Substitutions in a minibinder against a Caenorhabditis nigoni C-type lectin domain

The target, from a C. nigoni C-type lectin domain-containing protein, is: MIKLKSQIFDESFTYIEAAERCEALGGDGLMAIPDMKGHETIRYVVRFKLPSSDYFFVGLTRSDENSEWRWTLPNLVNDDSVMNWSLEEMKGPGLYSALDFADINNKDPLRVQTGDAVAGFMCHFPGK

The starting design, a 64-residue minibinder, is: MKSPIEEFEEKLRKIKEKYLKKKKDPNEKPFGEITLEIYKEGNKYILELTLKDGDRARLEEEDQ

This is the structural model for those sequences.
């Protein structure tokens, strides 16, 4: 059974700064979304605007704009349903990704982000 | 009778109200650290949310 333990940070960083922040705090990196159930769970938290940010970086990246997207922590992923739902939105310019909660009616939550974009972020921490 | 998801949402709303009442700086981010745990025990899918001061919300659903 995969156990996801993450912290949600409501800071405004670029993707690289956010990933570095996660490691500086003792985390394994930006969070993976394990499946559609995991996404729905996160959506419930953001739906009530507990964090104030609308965008949160996650650990889905690609090496160049012609490469396939890959989770940086693939052992936390049960299936690729969330990425596949977002496939059309993930075809724009950029190498990084974020969850978009600005529009609560979004069906495909992931958005491509450039290196200049700033957002909140979600870090994975190893459990004991 | 409220569903498990409705109870979870109500708990989240109460936690939000508590933190907004404590807020002295309108620009202060009340939930800078939110711990989210997602896992499966037996046939149940479990979500736990914990805030810095120990406030918690828990959602359990059967794994369908």
């Amino acid at each position: 059974m995969i156990k996801l333990k993450s912290q949600i940070f409501d800071e405004s960083f670029t993707y690289i700064e956010a990933a570095e922040r996660c490691e500086a705090l003792g985390g394994d990196g930006l969070m993976a979304i394990p499946d559609m159930k995991g996404h729905e769970t996160i959506r419930y938290v953001v739906r009530f605007k507990l964090p104030s940010s609308d965008y949160f970086f996650v650990g889905l990246t690609r090496s160049d704009e012609n490469s396939e997207w890959r989770w940086t922590l693939p052992n936390l992923v049960n299936d690729d349903s969330v990425m596949n739902w977002s496939l059309e939105e993930m075809k724009g310019p950029g190498l990084y990704s974020a969850l978009d909660f600005a529009d609560i009616n979004n069906k495909d939550p992931l958005r491509v982000q450039t290196g200049d974009a700033v957002a909140g972020f979600m870090c994975h921490f190893p459990g004991k | 009778m409220k569903s498990p998801i409705e109870e979870f949402e109500e708990k989240l709303r109460k936690i939000k109200e508590k933190y907004l009442k404590k807020k002295k700086d309108p620009n202060e981010k009340p939930f800078g650290e939110i711990t989210l745990e997602i896992y499966k025990e037996g046939n149940k899918y479990i979500l736990e949310l914990t805030l810095k001061d120990g406030d918690r919300a828990r959602l359990e659903e059967e794994d369908q």

The site on the target takes in the N-terminal stretch from Met1 to Glu11, a helix from Lys37 to Val45, and the loop from Phe48 to Ser53. Every structure and binding effect described here is computed, not measured. The starting design has no reliably predicted binding mode, and each mutant is built on and compared with the running best.

L51M + E62P is expected to help. A defined complex now appears, with binder Met51, on the second strand, grazing target Leu50, and binder Pro62, on the third, grazing target Lys37. Such light contacts do not explain the gain, but both substitutions are carried forward.

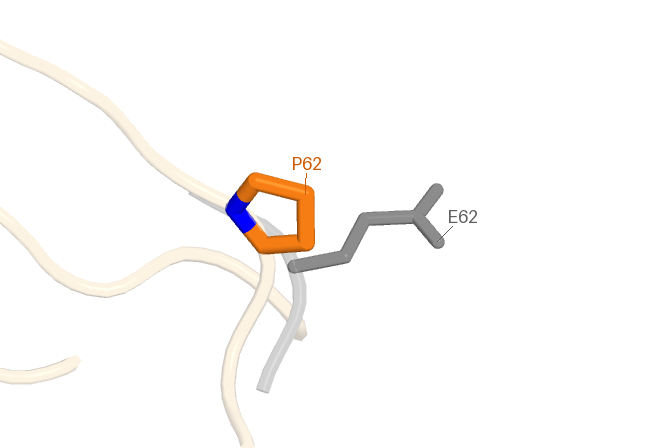
E62P is shown with the old side chain in gray and the new in orange; target residues, blue in these close-ups, are too distant to be drawn here. Here and below, any dashes link polar atoms that lie close in one sampled model; some don't hold up in repeat predictions, and the text doesn't count them.

G32F + L47P is expected to hurt, and the binding mode becomes uncertain again. The binder's loop residue Gly32 had lain lightly against target Ile8, Phe9 and Asp10, while its Leu47 rested on target Thr41. Proline lacks a backbone NH and may disrupt the second strand, though the bulky phenylalanine could also be responsible.

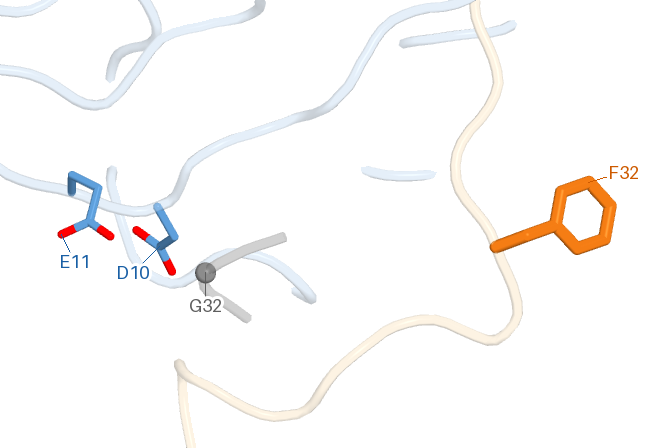
G32F is overlaid on the earlier design's pose, near target Asp10 and Glu11.

E33M + K40R + E61L is expected to help. On the binder's first strand, Met33 keeps glutamate's contact with target Phe9 and adds Gln7, plausibly because a flexible nonpolar chain suits an aromatic neighbor. Binder Arg40 lies against target Met1 and forms a salt bridge to Asp35, which the lysine lacked. Binder Leu61 still touches target Lys37 but gives up the salt bridge to it and a hydrogen bond to Tyr44. All three are kept, with their separate contributions unknown.

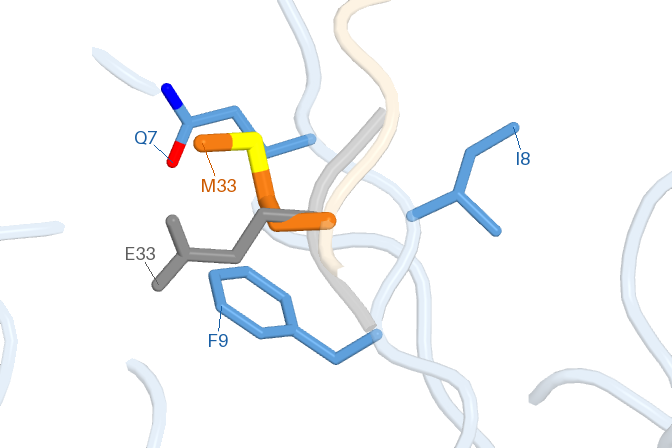
E33M is shown beside target Gln7, Ile8 and Phe9.

L12Y + Y45E + L47Y is expected to hurt badly, leaving no dependable complex. Binder Leu12, in the helix, had packed against target Phe48. Binder Tyr45 and Leu47 had covered Lys37, Thr41 and Val45 on the target helix, with Tyr45 also hydrogen bonding to the Gly38 backbone. The new tyrosines may crowd these patches, and glutamate cannot supply a ring's broad surface.

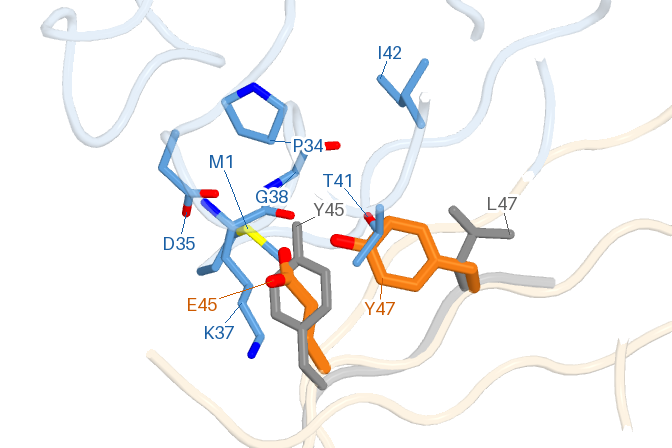
Y45E and L47Y are placed on the earlier pose, near target Asp35, Lys37, Gly38 and Thr41.

With K23R + G32P + T35S, the expected help is large. Binder Pro32 makes a backbone hydrogen bond with target Asp10, where glycine only brushed Ile8. Binder Ser35 hydrogen bonds to target Gln7, whereas threonine leaned on Lys5, and binder Ile38 gains a backbone bond with target Lys3. This suggests better pairing between the binder's first strand and the target's N-terminal strand, perhaps because proline stiffens the preceding loop. Binder position 23 has no lasting target contact before or after. The trio joins the running best.

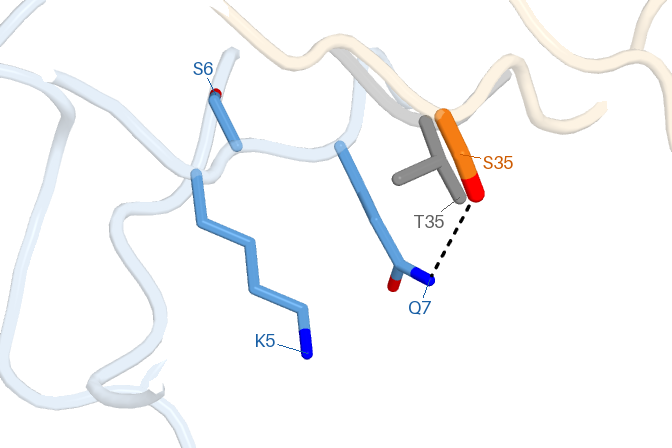
T35S is shown alongside target Lys5, Ser6 and Gln7.

I5F + P30E is expected to hurt a great deal. Binder Phe5 sits on target Tyr44 as isoleucine did, and binder Glu30 makes a backbone bond with target Pro51, where proline merely skimmed Ser52. However, the binder shifts, its Lys29 loses a salt bridge to target Asp10, and its Phe31 leaves target Leu50 for other partners. The new contacts apparently do not repay those losses.

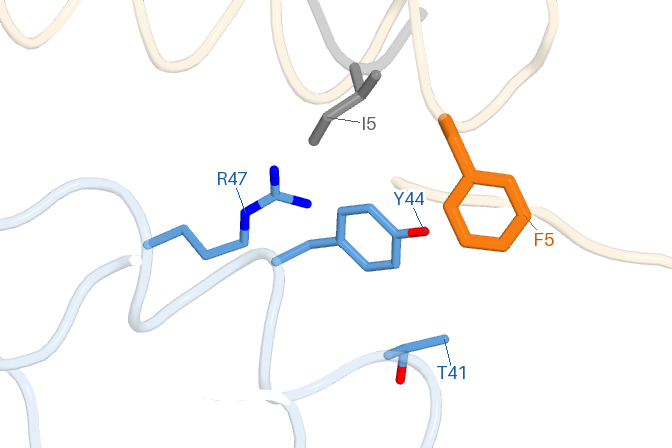
I5F is shown near target Thr41, Tyr44 and Arg47.

Y45F + L47F + Q64L is expected to hurt. Without its hydroxyl, binder residue 45 loses the hydrogen bond it now makes to target Asp35. Binder Phe47 adds target Ile42 to leucine's contacts, but binder Ile38 loses its backbone bond with target Lys3, so the extra bulk may disturb the strand pairing. The binder's terminal residue 64 only grazes target Lys37 either way.

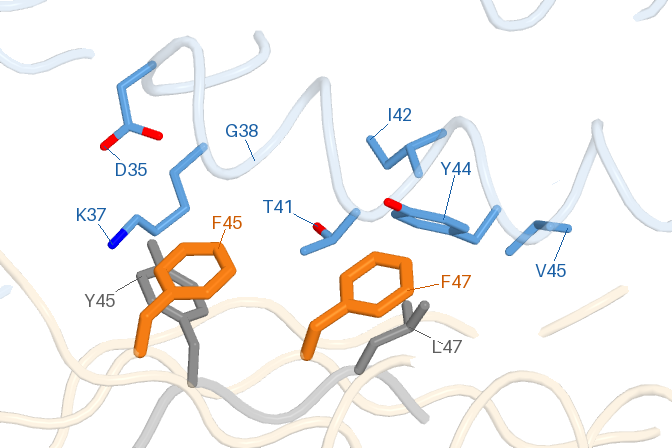
Y45F and L47F are shown by target Asp35, Lys37, Thr41, Ile42 and Val45.

For R13Y + K29E + L49F, the expected harm is severe, and no reliable pose remains. Binder Arg13 had lain on target Phe48, and binder Leu49 on target Val45. Binder Lys29 had formed a salt bridge with target Asp10, so a glutamate there probably brings repulsion, although the two new rings cannot be excused.

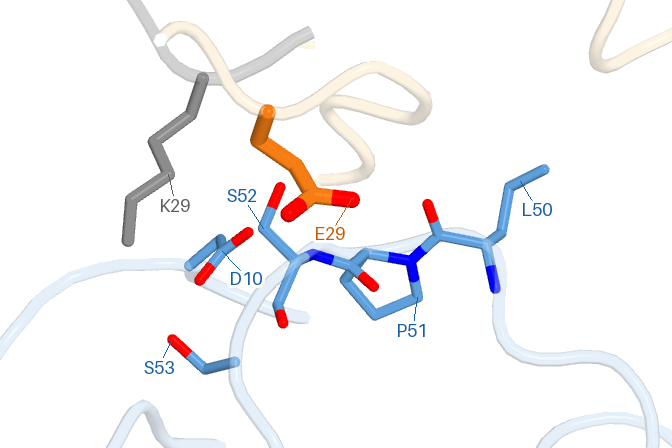
K29E is overlaid on the earlier pose, near target Asp10 and the Leu50 to Ser53 loop.

E37I + Y45L is expected to hurt considerably. Binder Ile37 settles on target Gln7, whereas glutamate lightly touched Ile2, Leu4 and Lys5. Binder Leu45 keeps target Lys37 but loses Lys3 and the hydrogen bond to Asp35. The pose moves and binder Pro32 loses its bond to target Asp10, suggesting that the paired strands have slipped.

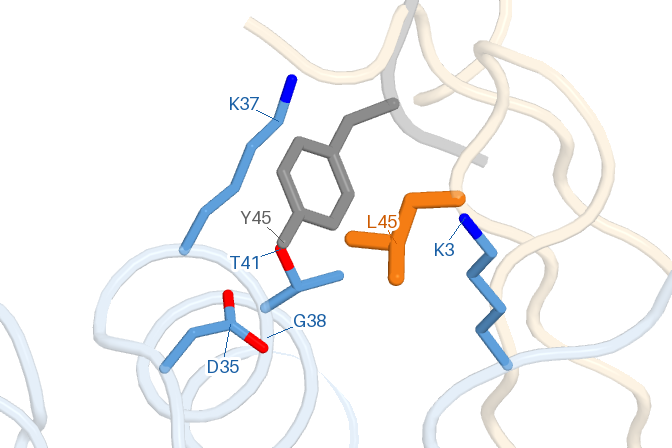
Y45L is shown with target Lys3, Asp35, Lys37 and Thr41.

E9R + D63E is expected to hurt. In the binder helix, Glu9 had a salt bridge with target Arg47. Arg9 still rests on target Phe48 but puts a positive charge beside Arg47, the likeliest cause. Binder position 63 loses only a faint contact with target Lys37.

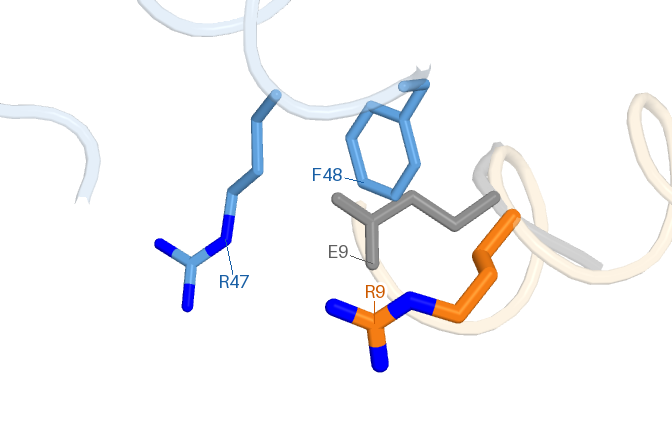
E9R is shown next to target Arg47 and Phe48.

K16L + E37H + Q64E is expected to hurt sharply, with the complex no longer well defined. Binder Lys16 had laid its chain across target Phe48 and Leu50 while hydrogen bonding to the Lys49 backbone. Leucine offers nonpolar surface but cannot make that side-chain bond. Binder Glu37 and Gln64 had only light contacts, which makes Lys16 the natural, though unproven, suspect.

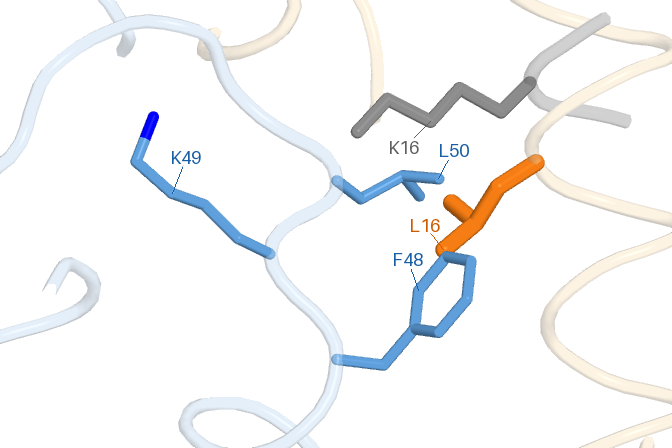
K16L is placed on the earlier pose, by target Phe48, Lys49 and Leu50.

R40W + L47M is also expected to hurt greatly. Binder Arg40 had a backbone hydrogen bond with target Met1, which tryptophan hardly reaches. Binder Met47 keeps target Thr41 but loses Val45, and binder Leu61 comes off target Tyr44. Both the end of the strand pairing and the cover over the target helix seem to loosen.

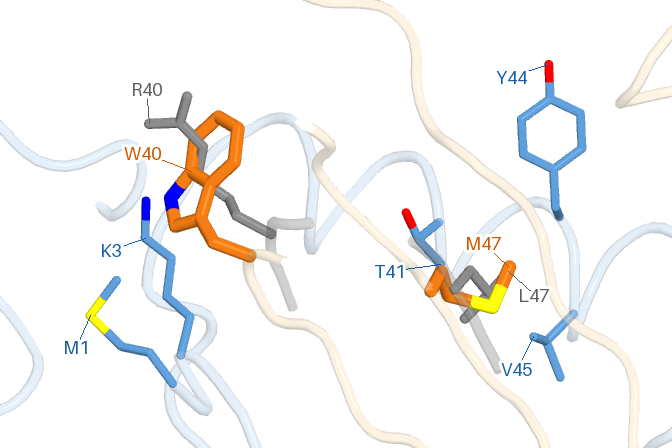
R40W and L47M are shown with target Met1, Lys3, Thr41, Tyr44 and Val45.

L36E + I38V + R40K is expected to hurt heavily, and no trustworthy pose is found. All three sit on the binder's first strand, where they had made backbone bonds to the target's N-terminal stretch. Binder Leu36 also packed against target Ser6, and Ile38 against target Leu4 and Thr41. Burying a charge at 36 and shortening 38 could both undermine that pairing.

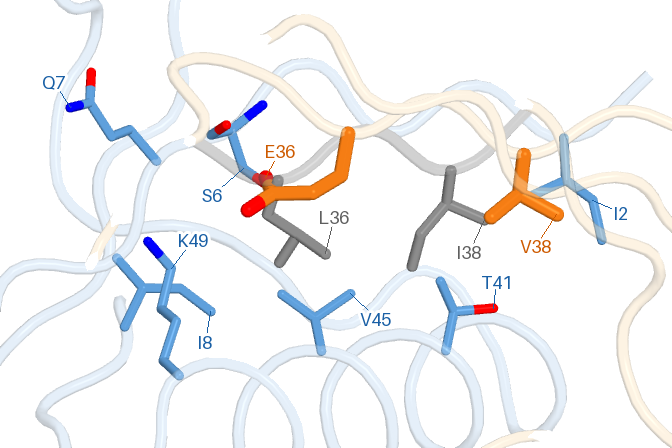
L36E and I38V are overlaid on the earlier pose, near target Ser6, Ile8, Thr41 and Val45.

P32Y + Y45T is expected to hurt by a wide margin. Binder Tyr32 keeps the backbone bond with target Asp10, adds packing on Phe9 and Glu11, and hydrogen bonds to Glu11. Binder Thr45, though, loses target Asp35 and only skims Lys37 and Thr41, while the binder's backbone bonds to target Met1 and Lys3 disappear. Gains at one end of the strand apparently cannot offset fraying at the other.

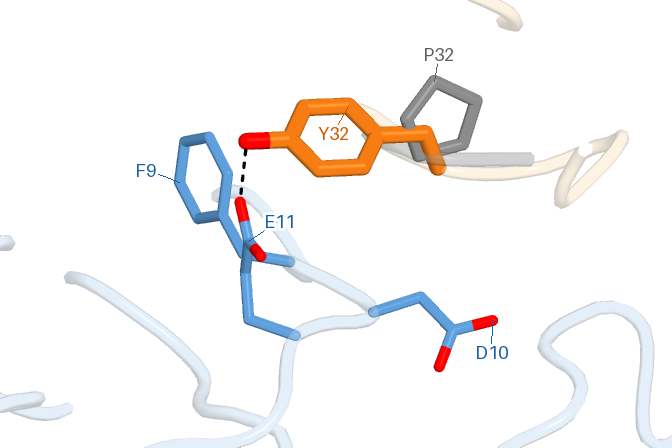
P32Y is shown against target Phe9, Asp10 and Glu11.

I5Y + R13F + K29R is expected to hurt. The new rings at binder positions 5 and 13 touch the same target residues as before, Tyr44 and Phe48. Binder Arg29 hydrogen bonds to the backbone of target Asp10 but lacks lysine's salt bridge, so positive charge alone may not suffice. Binder Ser35 also loses its bond to target Gln7.

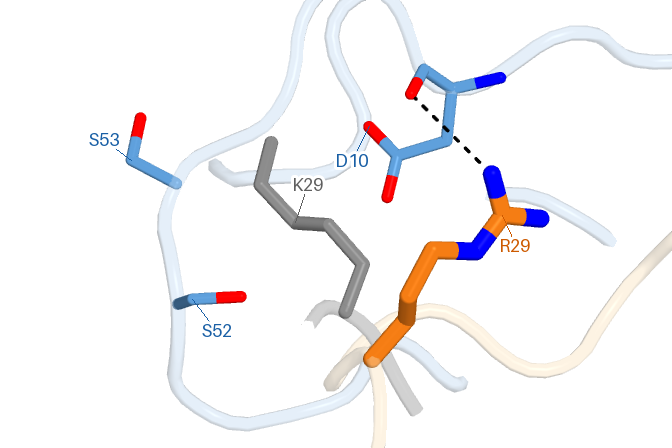
K29R is shown near target Asp10, Ser52 and Ser53.

E9A + I38M is expected to help. Binder Ala9 gives up the salt bridge to target Arg47 but stays on Phe48, which binder Ile5 now reaches too. Binder Met38 keeps target Leu4 and Thr41 and extends to Gly38 and Ile42, so its longer chain seems to fill the space between the target's strand and helix. The binder's backbone bonds to target Met1 and Lys3 are lost, while its Glu37 gains a salt bridge with Lys3. This pair becomes part of the running best.

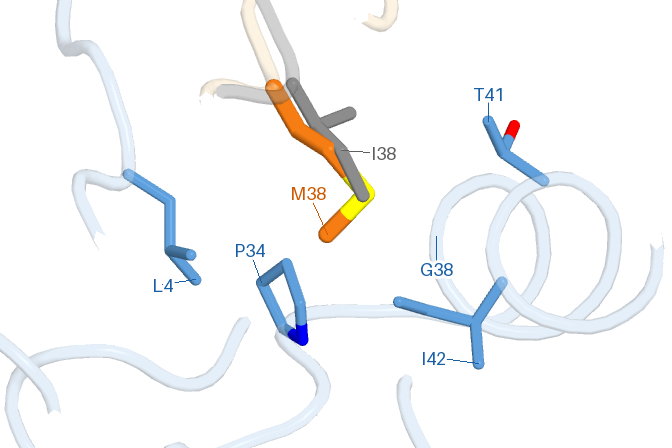
I38M is shown among target Leu4, Pro34, Gly38, Thr41 and Ile42.

I5V + M33E is expected to hurt substantially. The shorter binder Val5 holds target Tyr44 but loses Phe48. Binder Glu33 only brushes target Gln7 and Ile8, where methionine packed on Gln7 and Phe9, and neighboring binder Pro32 loses its bond to target Asp10. Reduced nonpolar contact at both sites is a plausible cause.

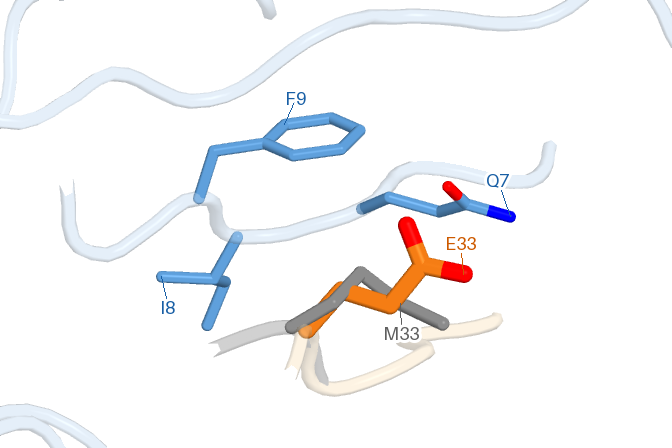
M33E is shown beside target Gln7, Ile8 and Phe9.

A9E + M33E + M38I, which restores three starting residues, is expected to hurt. Binder Glu9 regains its salt bridge to target Arg47, but binder Ile5 and Phe8 come off target Phe48. Binder Ile38 keeps its backbone bond with target Leu4 yet packs only against Ile42. Binder Glu33 this time touches target Phe9 and hydrogen bonds to Gln7, which may explain the milder penalty than in the previous mutant. The polar gains seem worth less than the lost packing.

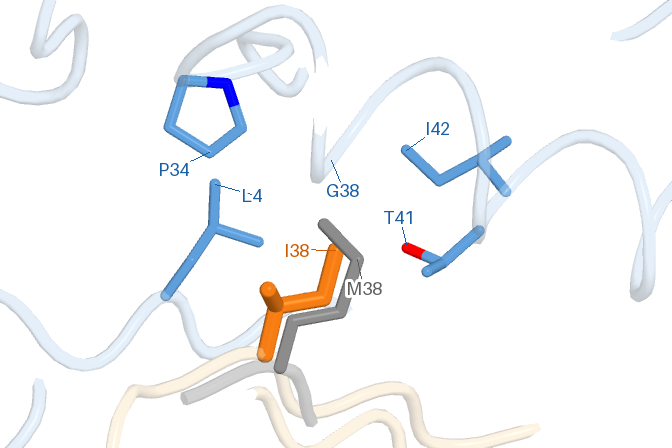
M38I is shown with target Leu4, Gly38, Thr41 and Ile42.

The best design overall carries E9A + K23R + G32P + E33M + T35S + I38M + K40R + L51M + E61L + E62P. It has a confidently modelled interface and is predicted to bind far better than the start.

Its sequence is: MKSPIEEFAEKLRKIKEKYLKKRKDPNEKPFPMISLEMYREGNKYILELTMKDGDRARLELPDQ

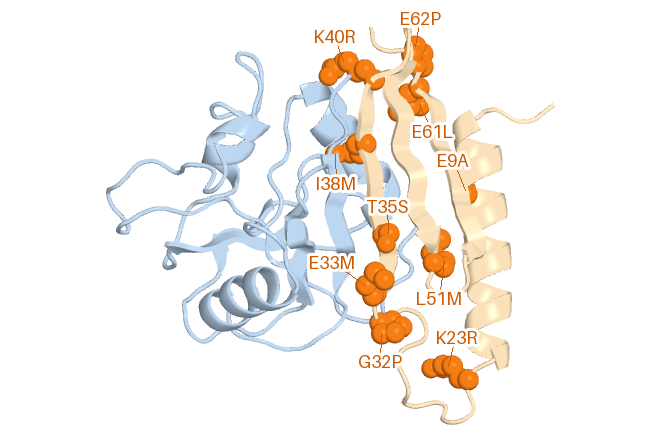
The final complex has the target in pale blue, the binder in pale orange, and side chains that differ from the start as orange spheres.

For this target, the predictions favor a binder strand paired with the N-terminal stretch, through backbone bonds from binder positions 32, 34, 36 and 38 to target Asp10, Ile8, Ser6 and Leu4. The favored side chains are proline at 32, methionine at 33 and 38, nonpolar residues at 34 and 36, and serine at 35 facing target Gln7. Binder Lys29, Glu37 and Arg40 complement target Asp10, Lys3 and Asp35.

They also favor nonpolar cover for target Phe48 and Leu50 from binder Ile5, Phe8, Ala9, Leu12, Phe31 and Met51, with Lys16 bonding to the target loop's backbone. The target helix is best covered by binder Tyr45 and Leu47, with Leu59 and Leu61 on target Tyr44. Every mutant that replaces binder Tyr45 or Leu47 is predicted to do worse, though no substitution is tested alone. The predictions argue against like charges facing target Asp10 or Arg47, glutamate at binder positions 33 or 36, and new aromatic rings where the existing side chain already packs.